# Side chain by side chain: a nanobody against an ArnR1-like winged helix domain

The target was an ArnR1-like winged helix-turn-helix domain-containing protein from Sulfolobales: MVKCSIEILNAILVAVYDATNGSLSAHVPLEAILRRFPGHLRGDVRRCVKELIKRGLLTLHPTRGSTTYQLTQRGLECATRLIKGEISSIEECY

The binder was a nanobody, and it started as: QVQLQESGGGLVQAGGSLRLSCTTSGLTVGIMVMSWFRQAPGEEREFVGAIKLFIDGTDYADSVKGRFTISRDNAKNTFYLQMNSLKTEDTAVYYCAAGSGYKIRRQSYYAYWGQGTQVTVSS

Let's look at the site, numbering each chain sequentially and not by an antibody scheme. It was a largely helical surface with hydrophobic side chains and a few charges. From the binder's CDR1, V29 lay against the target's E7, I8, F37 and L41. From CDR2, F54 met A11 and F37, I55 met V14, D18 and I83, and D56 sat near the like-charged D18. From CDR3, Y102 rested on V14, L82 and I83.

Every structure and outcome here was computed, and none was measured. Each design carried replacements in the binder and was compared with the best design up to that point, which we'll call the parent sequence.

## I55N and K103D

After I55N and K103D, predicted binding was sharply reduced. The binder's I55 had covered the target's V14, D18 and I83, while K103 only grazed G85. The variant had no reliable bound pose. A polar side chain on a greasy patch could have been responsible, as could the charge reversal, but the pair couldn't separate them.

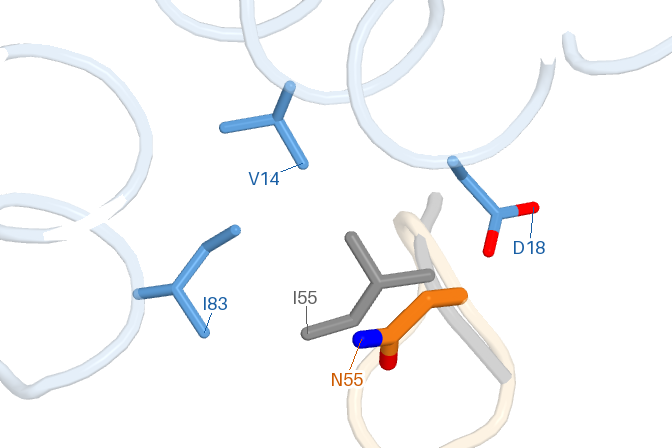
I55N laid onto the parent's pose, with the old side chain gray, the new one orange, and the target's V14, D18 and I83 blue. These views use one predicted model apiece and draw its polar contacts as dashes; the description keeps to bonds found in a majority of the models.

## I55L and Y102W

The I55L and Y102W variant was predicted to perform worse than the parent sequence. Both original residues had leaned on the target's V14 and I83, and the new placement was uncertain. Both replacements were hydrophobic, so shape may have mattered, though neither could be blamed individually.

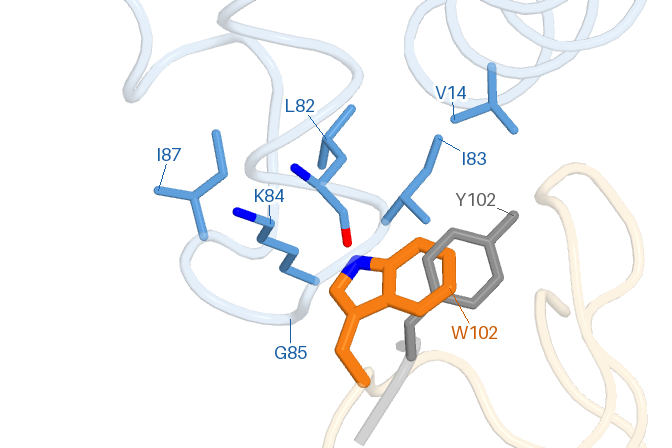
Y102W laid onto the parent's pose, near the target's V14, L82 and I83.

## K103S

With K103S on the binder, predicted binding went far down. Lysine had only brushed the target's G85, yet with serine no dependable pose emerged. So light a contact hardly explained the loss; perhaps length or positive charge mattered here.

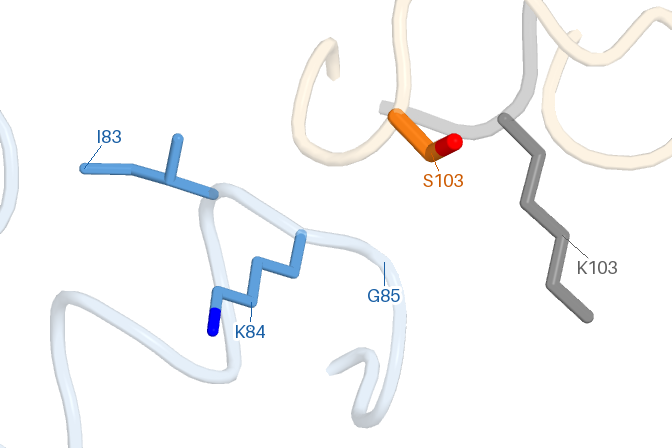
K103S beside the target's I83, K84 and G85.

## I55R

For I55R, the prediction was much weaker binding than the parent's. You might expect arginine to pair with the target's D18, but isoleucine had also covered V14 and I83, and the variant couldn't be placed with confidence. A long, charged side chain was probably a poor substitute on those nonpolar neighbours.

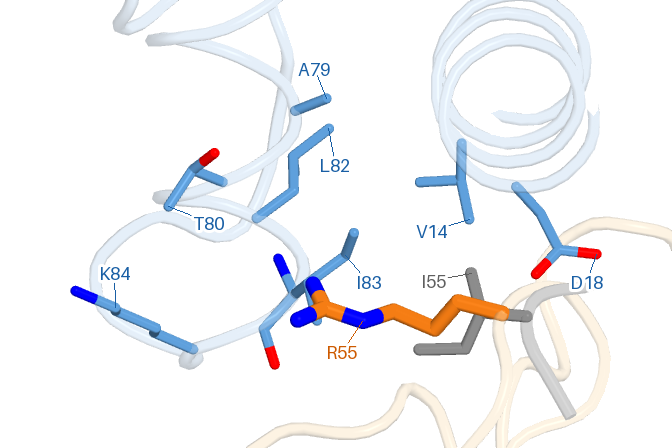
I55R laid onto the parent's pose, near the target's V14, D18 and I83.

## Y102K

For the Y102K variant, predicted affinity fell steeply. Tyrosine had spread its ring over the target's V14, L82 and I83, whereas lysine gave no settled pose. Trading a broad ring for a flexible, charged chain plausibly spoiled that fit.

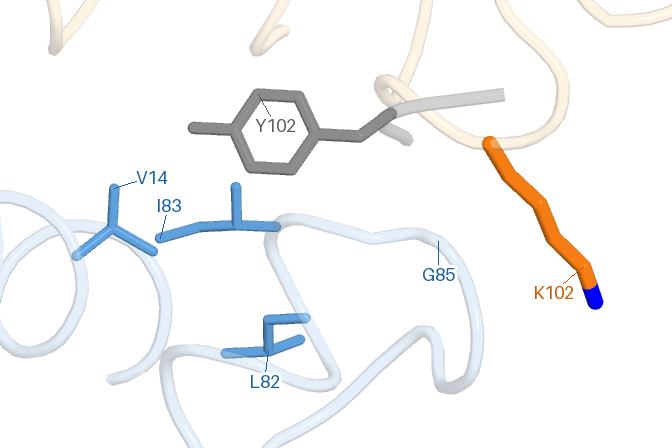
Y102K laid onto the parent's pose, by the target's V14, L82 and I83.

## F54D

After F54D, computed binding to the target was greatly reduced. Phenylalanine had sat against the target's A11 and F37; with aspartate, the binder's position was unresolved. A short carboxylate is costly to strip of water, and these nonpolar partners likely offered little in return.

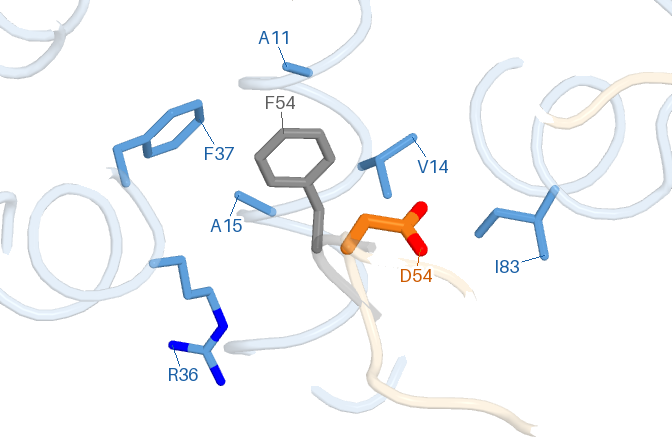
F54D laid onto the parent's pose, near the target's A11, R36 and F37.

## I55G

The I55G variant performed far worse than the parent sequence in the prediction. Glycine removed the side chain that had touched the target's V14, D18 and I83, and no trustworthy pose remained. Lost packing and a floppier CDR2 were both reasonable explanations.

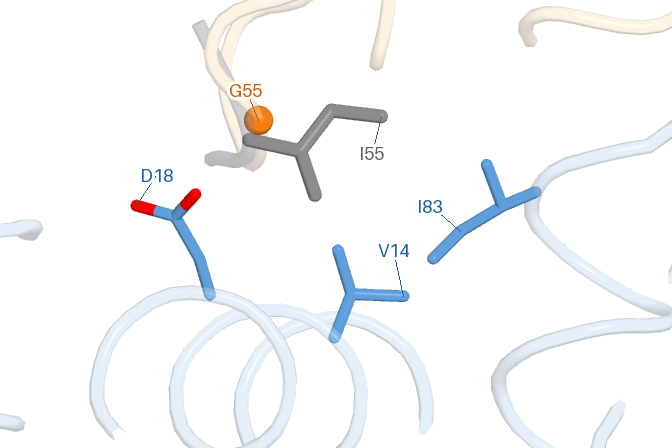
I55G laid onto the parent's pose, opposite the target's V14, D18 and I83.

## F54L and Y102F

With F54L and Y102F on the binder, expected binding was down heavily. Position 54 lost the ring that had met the target's A11 and F37, and position 102, over V14, L82 and I83, lost its hydroxyl. The pose became uncertain, and either replacement might have been the cause. The parent was still the starting sequence.

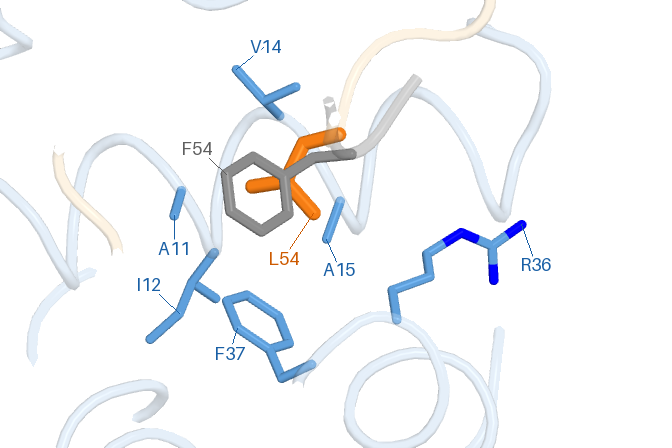
F54L laid onto the parent's pose, near the target's A11, V14 and F37.

## K103R

For K103R, the prediction was improved binding relative to the parent sequence. Where lysine had skimmed the target's G85, arginine settled against it. Glycine leaves its backbone exposed, which may suit arginine's long reach and flat, hydrogen-bonding tip. That reading also fitted the loss with the short serine. K103R was carried forward.

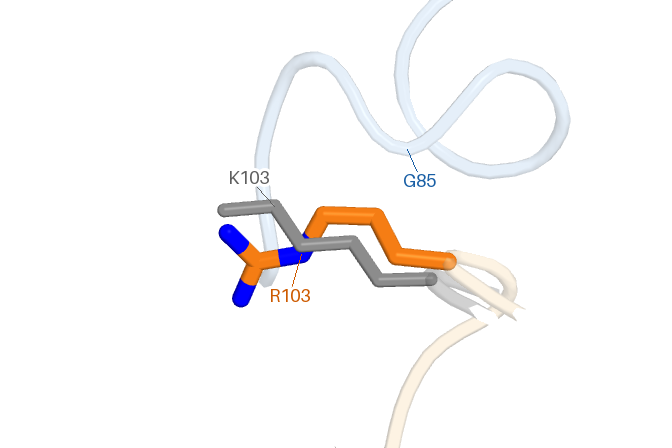
K103R next to the target's G85.

## G30R

For the G30R variant, predicted affinity fell. The binder's G30, in CDR1, had scarcely reached the target's E7, and arginine now lay against it. Notice that closer contact with an opposite charge wasn't enough. The contacts didn't explain the drop, though the loop may have needed glycine's flexibility. G30 stayed.

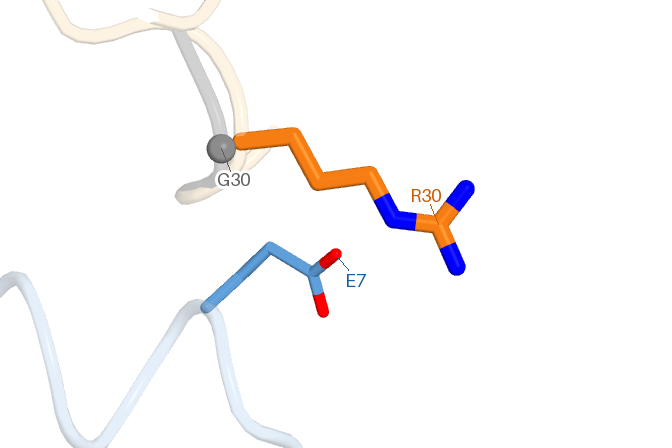
G30R next to the target's E7.

## Y102L

After Y102L, predicted binding was strongly reduced. In this parent, tyrosine rested on the target's V14 and I83, and leucine yielded no convincing pose. Leucine is hydrophobic but shorter and branched, which suggested that greasiness alone couldn't stand in for tyrosine.

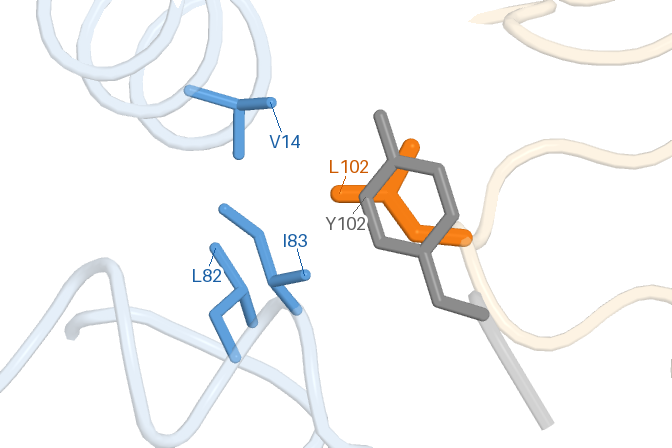
Y102L by the target's V14, L82 and I83.

## F54M and G57I

The F54M and G57I variant was predicted to perform far better than the parent sequence. Phenylalanine had touched the target's A11 and F37; methionine kept F37, left A11, and reached V14, A15 and R36. Its flexible, nonpolar chain may have followed the surface more closely than a rigid ring.

Position 57 had no lasting target contact before or after, though isoleucine could have shaped CDR2. Elsewhere, the binder's K52 gained a hydrogen bond to the backbone of the target's I83, and Y102 regained L82. Neither replacement was tested alone, so the credit belonged to the pair, and both joined K103R in the parent sequence.

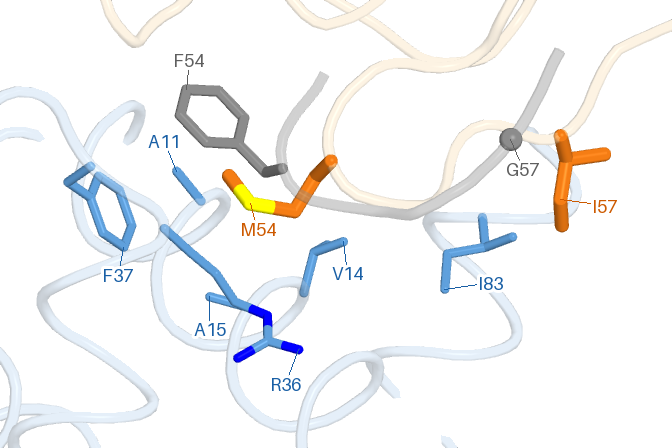
F54M and G57I, with the target's A11, V14, A15, R36, F37 and I83.

## Y102W

With Y102W on the binder, computed binding went far down. Tyrosine had been seated on the target's V14, L82 and I83, and tryptophan left the pose in doubt. Tested alone this time, the larger ring system apparently couldn't reproduce tyrosine's fit.

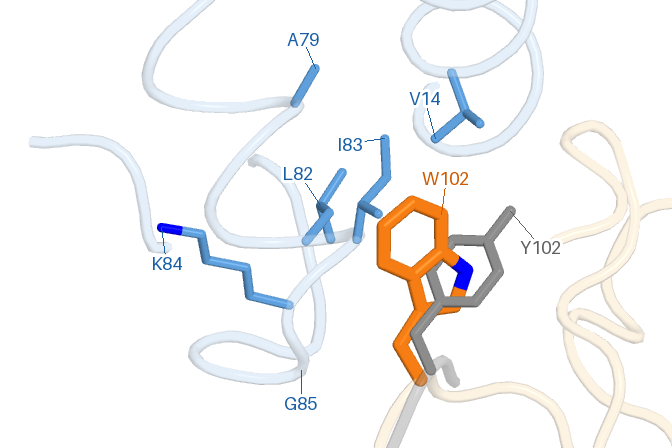
Y102W laid onto the parent's pose, near the target's V14, L82 and I83.

## Y102M

For Y102M, the prediction was greatly weakened binding. Tyrosine's contacts with the target's V14, L82 and I83 gave way to no reliable arrangement. Methionine had been part of a gain at position 54, but here it presumably lacked something supplied by the ring or its hydroxyl.

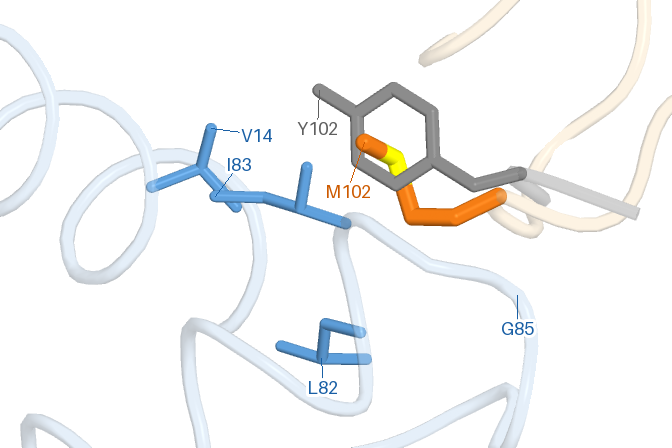
Y102M by the target's V14, L82, I83 and G85.

## Y102F

For the Y102F variant, expected affinity fell sharply. This was the closest comparison, because only the hydroxyl was removed from the ring that had covered the target's V14, L82 and I83. Even so, the binder had no secure placement. The hydroxyl therefore seemed important, although the contacts showed no hydrogen bond to explain why.

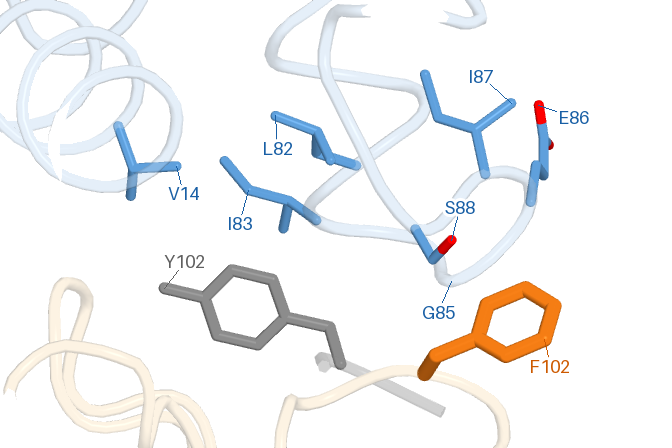
Y102F laid onto the parent's pose, near the target's V14, L82, I83 and I87.

## I55T and I57V

After I55T and I57V, predicted binding was much reduced. The binder's I55 now lay on the target's D18 and I83, I57 had no persistent partner, and the variant gave no dependable pose. A smaller, more polar residue at 55 fitted the earlier losses there, but shortening 57 might also have disturbed the loop.

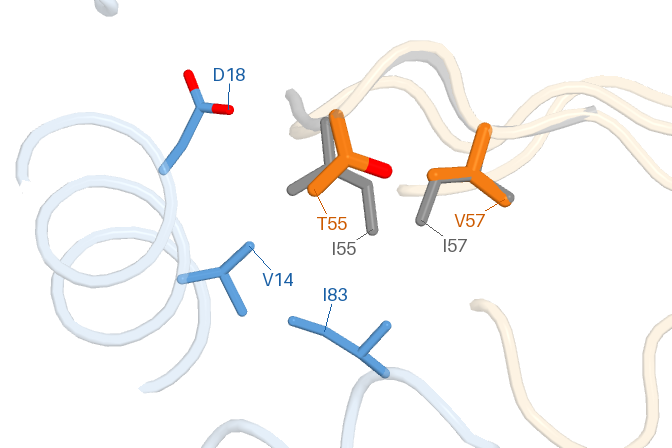
I55T and I57V laid onto the parent's pose, with the target's V14, D18 and I83.

## Y102K

On the updated parent, the Y102K variant was predicted to perform far worse. Tyrosine's seat on the target's V14, L82 and I83 was again exchanged for an uncertain pose. The gains elsewhere had apparently not made tyrosine dispensable.

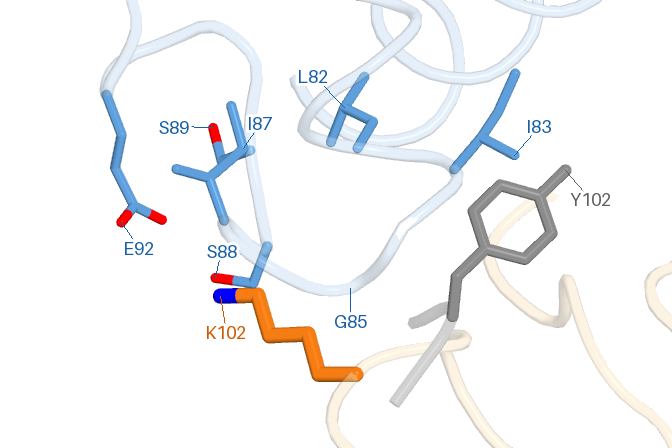
Y102K laid onto the parent's pose, near the target's L82, I83 and I87.

## M32L

With M32L on the binder, modelled binding was down substantially. Methionine, in CDR1, had lightly touched the target's A11 and V14, while leucine held no steady contact. The binder's M54 also lost the target's R36. This suggested that M32 helped to position its neighbours in a way the branched leucine couldn't.

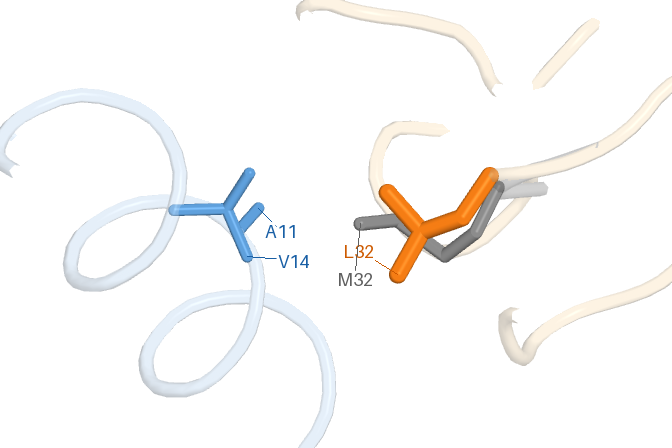
M32L near the target's A11 and V14.

## G101S

For G101S, the prediction was improved binding relative to the parent sequence. Glycine had made no regular contact, whereas serine rested against the target's S88. A small polar side chain plausibly suited that polar loop residue, and it may also have steadied CDR3 beside Y102. The replacement was kept.

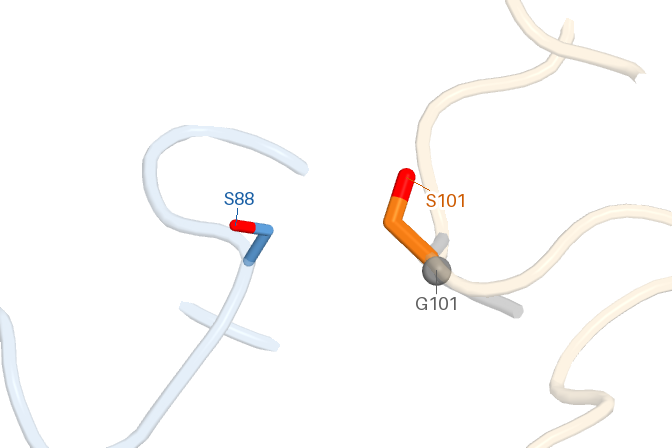
G101S next to the target's S88.

## F54M, G57I, G101S and K103R together

That design was the best overall, with a confidently modelled interface and predicted binding far better than at the start: QVQLQESGGGLVQAGGSLRLSCTTSGLTVGIMVMSWFRQAPGEEREFVGAIKLMIDITDYADSVKGRFTISRDNAKNTFYLQMNSLKTEDTAVYYCAAGSSYRIRRQSYYAYWGQGTQVTVSS

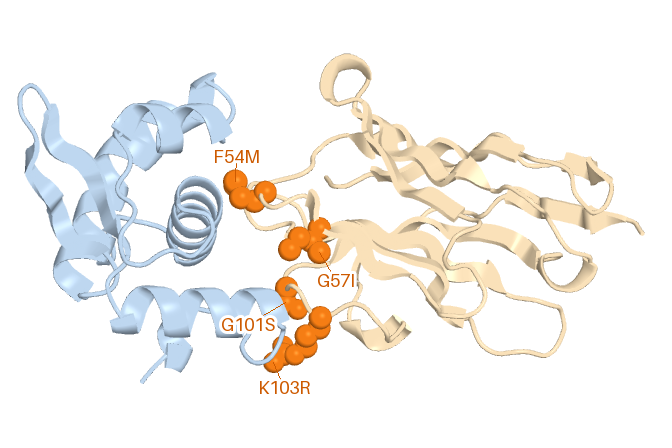
The final complex, with the target pale blue, the binder pale orange, and the side chains that differ from the start as orange spheres.

So what does this target want? The predictions favored nonpolar cover for its hydrophobic surface. The binder's V29, never varied, lay on the target's E7, I8, F37 and L41. M54, introduced together with I57, spanned V14, A15, R36 and F37. I55 covered D18 and I83, and Y102 covered V14, L82 and I83. Position 102 appeared to need tyrosine itself, since even phenylalanine fared badly, and no design that replaced I55 matched its parent.

Around that core, the predictions favored polar side chains able to reach the target's backbone and loop. In the final model, the binder's K52 hydrogen-bonded to the backbone of I83, R103 lay against G85 and hydrogen-bonded to its backbone, and the small S101 met S88.

They disfavored aspartate at 54, arginine or glycine at 55, serine at 103, and arginine at 30, despite its contact with the target's E7. They also favored keeping methionine over leucine at 32, so a residue that only brushes the target shouldn't be assumed free to change.